The target is a monooxygenase from Nostocales.

Target sequence: MGLKLLQINFPFNGPWGNEMAQAYSELAHKLSETPGLLCKIWIENPNYGETGGIYLFEDTSSLDTFLTEHITRLKSFGIENISAKQFDVNEQLTQITGEKLNWGTFSS

Starting minibinder sequence: SSREEEKERRKAAIRAEIEALIEEIKALGDEKVYRKLLPIKEEVKGEDALWALTIYLSHVKQELERVKEEQQ

Computed backbone of the complex, before any changes:
Amino acid sequence: MGLKLLQINFPFNGPWGNEMAQAYSELAHKLSETPGLLCKIWIENPNYGETGGIYLFEDTSSLDTFLTEHITRLKSFGIENISAKQFDVNEQLTQITGEKLNWGTFSS
Amino acid sequence: SSREEEKERRKAAIRAEIEALIEEIKALGDEKVYRKLLPIKEEVKGEDALWALTIYLSHVKQELERVKEEQQ
Repeated sequence: MGLKLLQINFPFNGPWGNEMAQAYSELAHKLSETPGLLCKIWIENPNYGETGGIYLFEDTSSLDTFLTEHITRLKSFGIENISAKQFDVNEQLTQITGEKLNWGTFSS
Repeated sequence: SSREEEKERRKAAIRAEIEALIEEIKALGDEKVYRKLLPIKEEVKGEDALWALTIYLSHVKQELERVKEEQQ
């Protein structure tokens, strides 16, 4: 029973940086209420024209529920070429390299 | 508040830009893409979330870019 990671990327033309944060803050607050979501790292690359997130979930069930709804929502905007990949977290190794982020608070 | 007024102005500007870009696709003569984007033209009128409007705008910009590349 381990932590799960979801990586989502899709093509995007902006906004970026502070403008992105302003436009997306309400969504971020809503996402913080997602069952089983422990953290989302918001990622963006203006040079590639891509945005997305790295999501850490406490279990597979929470991840699967979120992913189904999120992908459906993204497709409803007309977005194509959505990359969604799921990974198990190697918690033993991540704890060694996660000391500065207090990784232990994510592991029970 | 003036923060809410600015947010509403930004949403209105994005909706107007989306519509203008869709009309540009029509003017370029790509009827297939134009017809595909017509539902988005209506959907953005009812969309109140700024973040969602930015995603619609990004999508329409990508479609316009693709149309222009195909005509070169």

All structures and all effects of substitutions described here are computed predictions, not measurements.

## Trial 1

The predicted verdict on E43A+W51M+T54S+S58F is greatly reduced binding relative to the starting design, which remains the running best. In that design, binder Trp51 lies against target Tyr24, Leu27, Arg73 and Phe77, while binder Thr54 and Ser58 hydrogen-bond to target Tyr24 and Asn13, respectively. The variant has no reliable pose. Losing the broad indole ring or crowding the small serine's site could be responsible, but the substitutions cannot be separated.

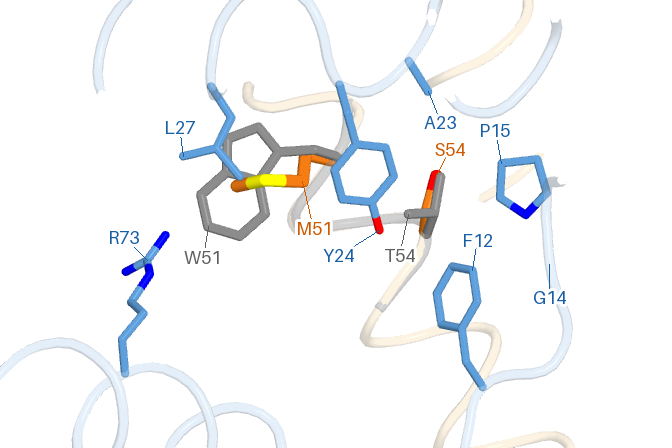
W51M and T54S laid onto the earlier pose near target Pro15, Tyr24 and Leu27, with old side chains gray, new ones orange and target residues blue. These views use one predicted model apiece and draw its polar contacts as dashes; a bond that most other predictions lack is treated as absent in the text.

## Trial 2

T54S+Q62M, compared with the running best, is predicted to reduce affinity sharply. Serine lacks the methyl group of binder Thr54, a residue that touches target Pro15, and methionine cannot reproduce the hydrogen bonds from binder Gln62 to target Pro11 and Asn13. With no dependable model of the complex, it is unclear why the pair fares so poorly in this background.

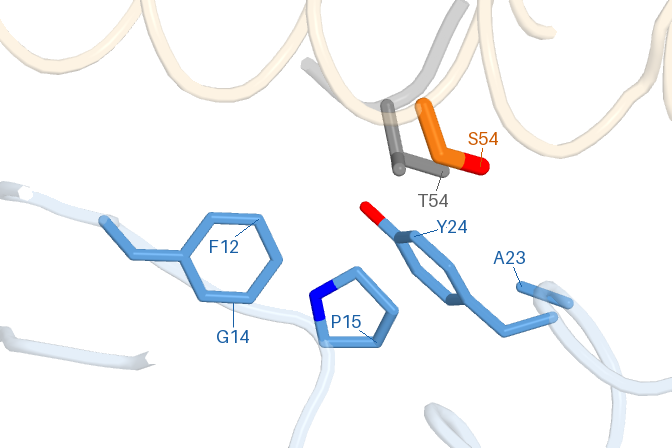
T54S near target Pro15, Ala23 and Tyr24.

## Trial 3

K7Q+E47L+I55K+Y56E vs. the running best: much weaker in the prediction. Binder Lys7 and Glu47 give up the charges that pair with target Glu26 and Arg73. Meanwhile, new charges replace binder Ile55 and Tyr56, which both touch target Phe77. The variant cannot be placed with confidence, but burying charge against that nonpolar surface is a plausible cost.

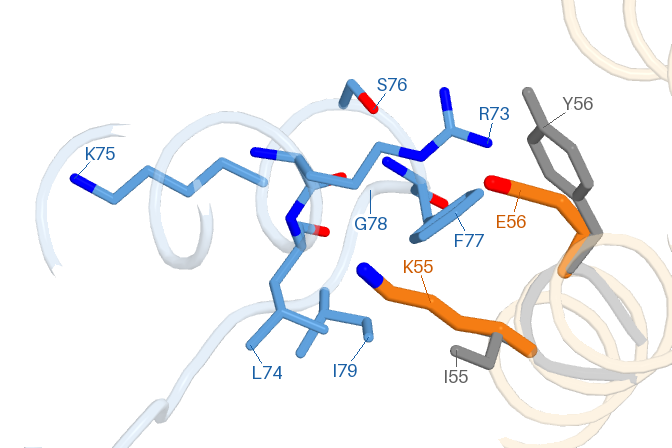
I55K and Y56E laid onto the earlier pose near target Phe77 and Ile79.

## Trial 4

L50F+W51F+Y56D+Q62E is likely a major setback for modelled binding. The set enlarges binder Leu50 beside target Ala23 and shrinks the ring of binder Trp51. It also puts acids where binder Tyr56 meets target Phe77 and where binder Gln62 hydrogen-bonds to the target's Pro11 backbone. A carboxylate should suit neither an aromatic face nor a backbone carbonyl, though no trustworthy pose emerges to support this.

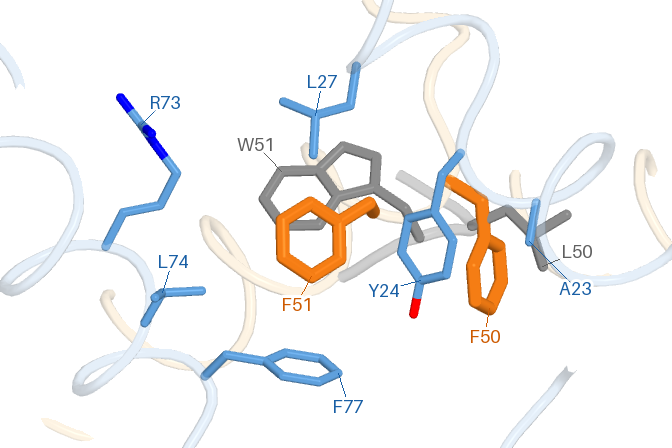
W51F and L50F near target Ala23, Tyr24, Leu27 and Phe77.

## Trial 5

Under K36Q+L50G+A52F+K61L, interaction with the target is expected to be strongly disfavoured. In the running best, binder Leu50, Ala52 and Lys61 touch target Ala23, Phe77 and Asn13, respectively, while binder Lys36 only grazes target Glu80. The variant's placement is uncertain. Glycine may cost both packing and helix stability, and phenylalanine may be too large for the alanine's site.

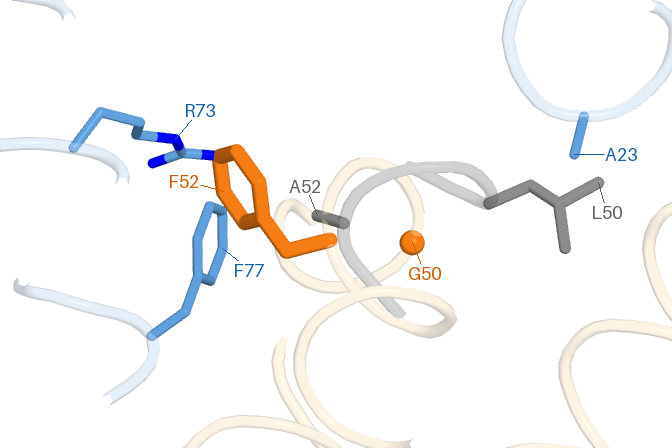
A52F and L50G laid onto the earlier pose near target Ala23, Arg73 and Phe77.

## Trial 6

Applied to this binder, R3E+T54S+I55M+Y56F is predicted to be beneficial for binding, and it becomes the running best. Binder Met55 keeps the isoleucine's contacts with target Tyr24 and Phe77 but reaches Phe10 instead of Ile79. Binder Ser54 leaves target Pro15 yet still hydrogen-bonds to Tyr24, and binder Phe56 stays on target Phe77. Binder position 3 makes no lasting contact in either form.

A flexible methionine fitting among aromatic rings may explain the gain, although no substitution is isolated. It comes even though binder Trp51, Ser58 and Gln62 each lose hydrogen bonding.

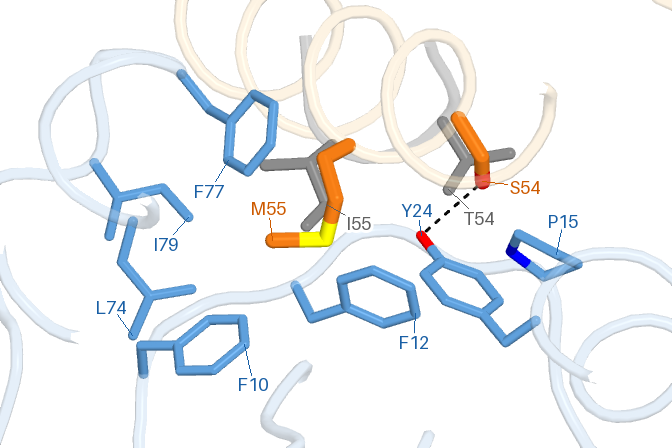
I55M and T54S near target Phe10, Tyr24, Phe77 and Ile79.

## Trial 7

The computed verdict on E43K+H59V is improved binding, and both substitutions are carried forward. Binder Glu43 only brushes target Ser76, whereas Lys43 hydrogen-bonds to its backbone. Binder Val59 gives up the histidine's hydrogen bond to target Gly78 and its contact with Phe77, and rests against Gly78 and Ile79.

Lysine suits the exposed carbonyls at the end of a helix, and valine suits a nonpolar neighbour, so either could help. Elsewhere, binder Met55 and Gln62 gain hydrogen bonds to target Tyr24 and Pro11, while binder Trp51 parts from target Arg73.

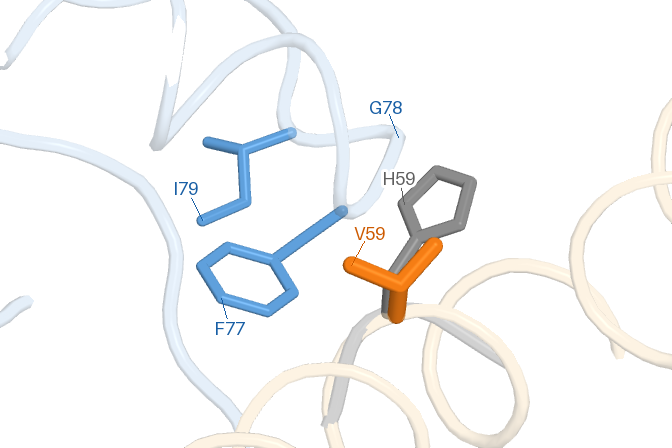
H59V beside target Phe77, Gly78 and Ile79.

## Trial 8

I40V+V59A+K61A+E65F, compared with the running best, is predicted to reduce affinity greatly. It trims binder Val59, which covers target Gly78 and Ile79, and binder Ile40, at the fringe of target Phe77. It also replaces binder Lys61 and Glu65, both of which engage target Asn13. Several small losses may add up, but there is no reliable pose to check.

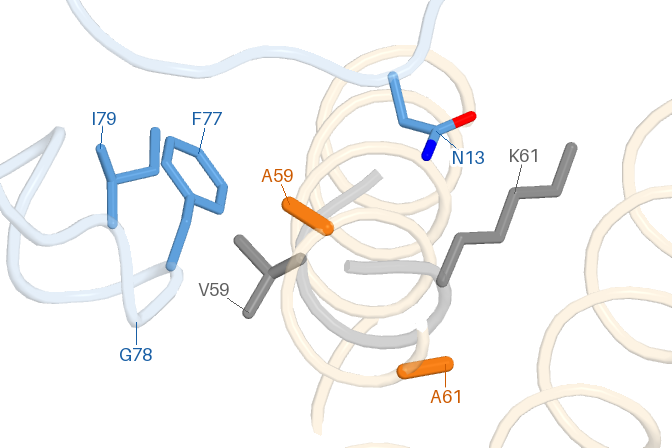
V59A and K61A laid onto the earlier pose near target Asn13, Gly78 and Ile79.

## Trial 9

F56H+E65D vs. the running best: weaker, as modelled. Binder His56 still touches target Phe77, and binder Asp65 still hydrogen-bonds to target Asn13, although binder Gln62 loses contact with target Phe12. The contacts explain little here. Histidine may simply be too polar a partner for the target's phenyl ring.

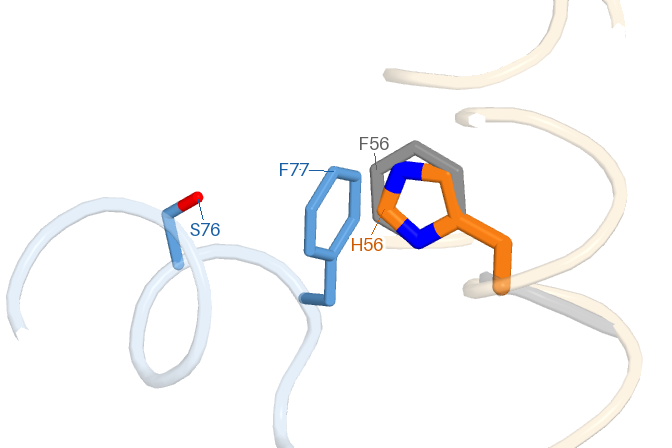
F56H beside target Ser76 and Phe77.

## Trial 10

L50K+E63H is likely a large setback for predicted affinity. Binder Lys50 still meets target Ala23, and replacing binder Glu63 removes a like-charge approach to target Glu80, so the local contacts look harmless.

The wider interface shifts, however. Binder Lys43 and Ser54 lose their hydrogen bonds to target Ser76 and Tyr24, and binder Met55 no longer reaches target Phe10. New packing of the binder's second helix against target Ser76 and Phe77 apparently does not compensate.

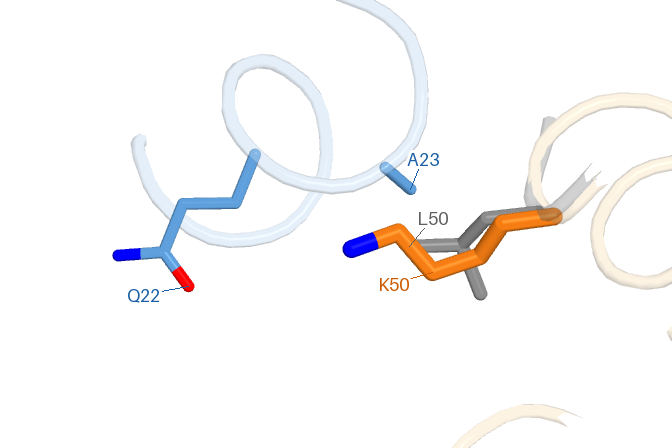
L50K beside target Gln22 and Ala23.

## Trial 11

Under R10M+W51L+M55W+Q62Y, interaction with the target is predicted to be heavily disfavoured. In the running best, binder Trp51 and Met55 share target Tyr24 and Phe77, binder Gln62 lies on target Pro11 and Phe12, and binder Arg10 is marginal. No convincing pose results. Leucine may underfill the tryptophan's site, while the new rings may be hard to accommodate.

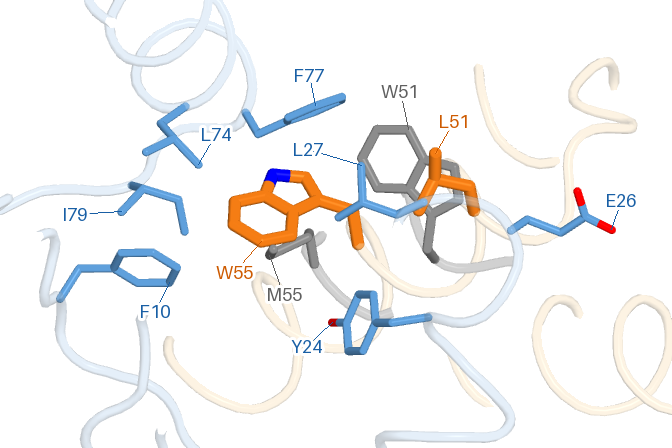
M55W and W51L near target Phe10, Tyr24, Leu27 and Phe77.

## Trial 12

Applied to this binder, K7L+S54T+M55F+F56Y is predicted to be roughly neutral for binding, so the running best stays. Binder Phe55 keeps the methionine's packing partners and adds target Phe12, Leu74 and Ile79. Binder Trp51 also gains contacts, and Tyr56 stays on target Phe77.

Against this, the salt bridge from binder Lys7 to target Glu26 disappears, as do the hydrogen bonds from binder positions 54 and 55 to target Tyr24. Gains and losses may cancel: touching more of the target does not by itself improve the prediction.

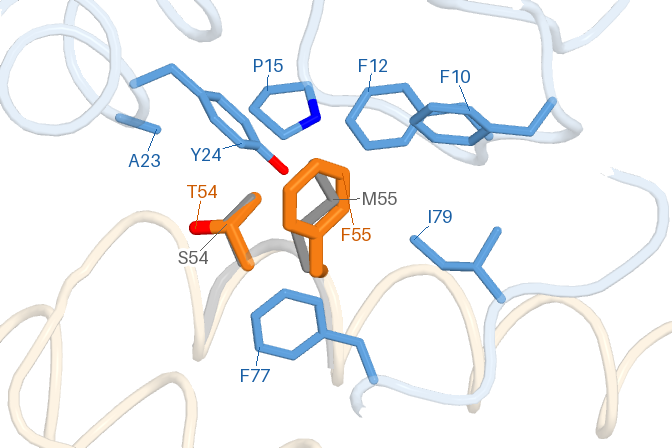
M55F and S54T near target Phe10, Phe12, Pro15 and Tyr24.

## Trial 13

The predicted verdict on R10L+L21A+V33A+Q62M is improved binding, making this the running best. Binder Met62 gives up the glutamine's hydrogen bond to the target backbone but lies along target Pro11, Phe12 and Asn13. The other new residues make no persistent target contact. Binder Glu63 also ceases to crowd target Glu80, and binder Lys61 eases off target Asn13.

Nonpolar packing at position 62 may be the benefit, though indirect effects of the other substitutions cannot be excluded. Q62M and Ser54 also occur together in trial 2, with the opposite result, so their value seems to depend on the surrounding sequence.

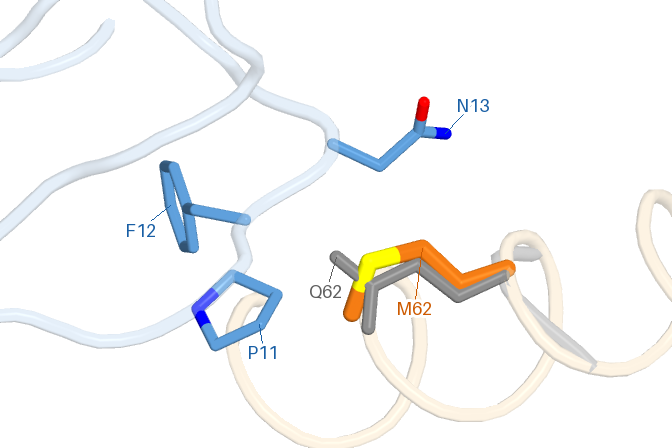
Q62M beside target Pro11, Phe12 and Asn13.

## Trial 14

W51M+A52W, compared with the running best, is predicted to reduce affinity severely. Binder Trp51 spans target Tyr24, Leu27 and Phe77, with binder Ala52 tucked against the last of these. The variant has no credible pose. Moving tryptophan one residue along a helix turns it by about 100 degrees, so it probably cannot refill the vacated site.

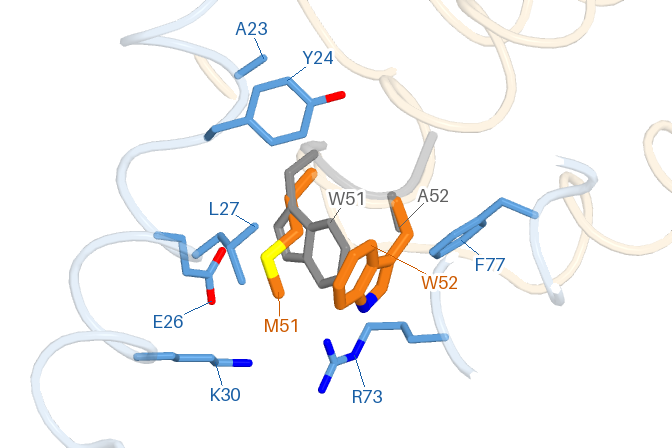
W51M and A52W near target Tyr24, Leu27, Arg73 and Phe77.

## Trial 15

K7E+A52V+M55L+K61R vs. the running best: far weaker by prediction. The variant cannot be positioned reliably, so explanations are tentative. Binder Glu7 could repel target Glu26, valine could crowd the contact between binder Ala52 and target Phe77, and leucine may not reach target Phe10 as binder Met55 does. K61R preserves the charge at a marginal contact with target Asn13.

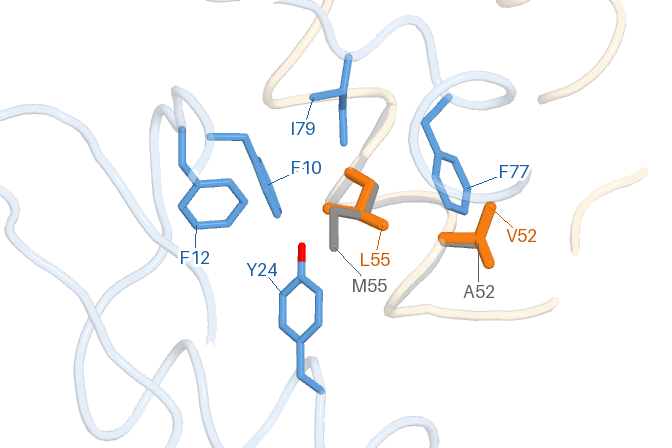
M55L and A52V laid onto the earlier pose near target Phe10, Tyr24 and Phe77.

## Trial 16

L50M+S54D+V59A+K61R is likely a serious setback for computed binding. Most contacts survive: binder Met50 touches target Ala23, binder Asp54 hydrogen-bonds to target Tyr24, and binder Arg61 settles against target Asn13. However, binder Ala59 no longer reaches target Ile79, and binder Met55 picks up that contact while losing its backbone hydrogen bond to target Tyr24. Stripping water from an aspartate lodged against target Pro15 and Tyr24 may be a further cost.

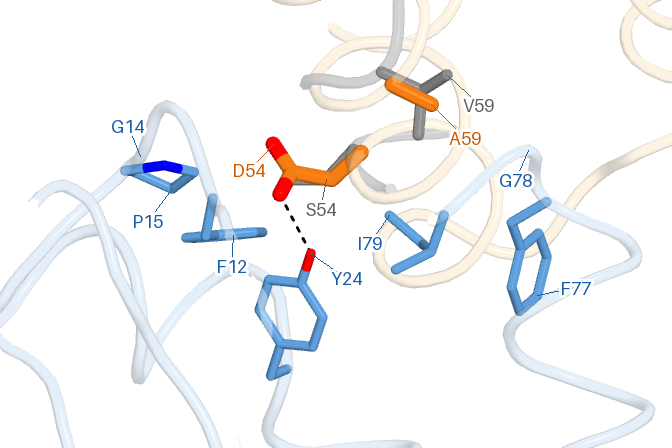
S54D and V59A near target Pro15, Tyr24, Gly78 and Ile79.

## Trial 17

Under I40L+M55S+F56L+S58G, interaction with the target is expected to be strongly disfavoured. Binder Ser55 hydrogen-bonds to target Tyr24 but loses the methionine's packing against Phe10, Tyr24 and Phe77. Binder Gly58 loses the serine's hold on target Phe12 and Asn13, and hydrogen bonds from binder Lys43 and Ser54 also vanish. Both new leucines touch target Phe77, which seems insufficient to offset an emptied aromatic pocket.

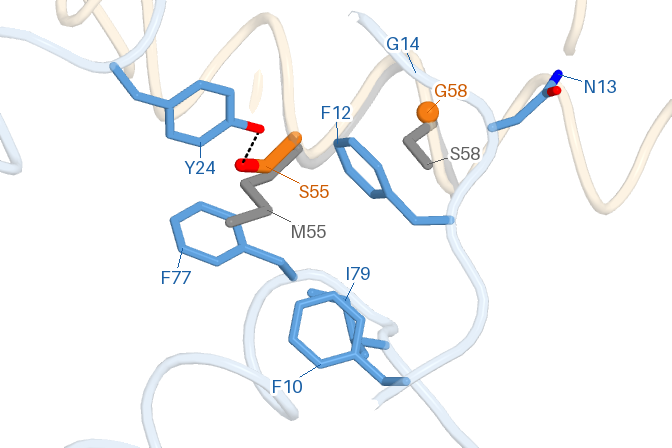
M55S and S58G near target Phe10, Phe12, Asn13 and Tyr24.

## Trial 18

Applied to this binder, A52R+F56Y is predicted to be detrimental to binding. Both positions still touch target Phe77, so the contacts do not explain the decline. Tyrosine at binder position 56 is compatible with a neutral result in trial 12, which points tentatively to the bulky, charged arginine.

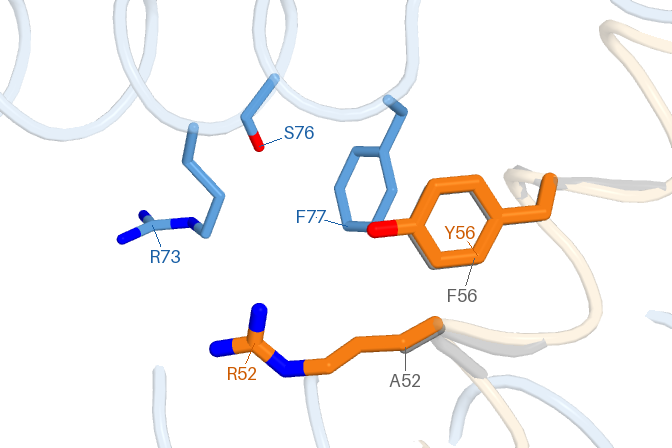
F56Y and A52R near target Arg73, Ser76 and Phe77.

## The overall best and what the predictions favour

The overall best is the design from trial 13, which carries the substitutions of trials 6, 7 and 13. It is predicted to bind far better than the starting design, with a confidently modelled interface.

Final sequence: SSEEEEKERLKAAIRAEIEAAIEEIKALGDEKAYRKLLPIKEKVKGEDALWALSMFLSVVKMELERVKEEQQ

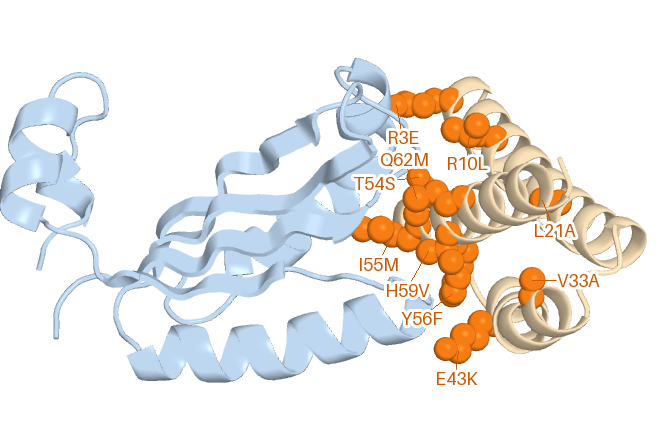
The whole final complex, with the target pale blue, the binder pale orange and side chains that differ from the start as orange spheres.

The predictions favour a binder whose third helix lays nonpolar side chains across target Tyr24 and Phe77. At its centre are binder Trp51, which also covers target Leu27, and binder Met55, which reaches target Phe10. Every set that replaces Trp51 fares far worse, whereas phenylalanine appears tolerable at 55. Around them, the favoured binder residues are leucine at 50, a small alanine at 52, an aromatic such as phenylalanine at 56, and valine at 59 to reach target Ile79. Methionine at 62 suits the target's Pro11 to Asn13 stretch, at least in the final background.

Polar contacts border this core. Small, neutral hydroxyl side chains at binder positions 54 and 58 hydrogen-bond to target Tyr24 and the Asn13 backbone. From the second helix, binder Lys43 reaches the backbone of target Ser76, and binder Lys36 forms a salt bridge with target Glu80.

Because every trial combines substitutions, these preferences are inferences. Within that limit, the predictions argue against charge at binder positions 50, 52, 54, 55 and 56, against added bulk at 52, and against cutting 50, 55, 58 or 59 down to very small residues.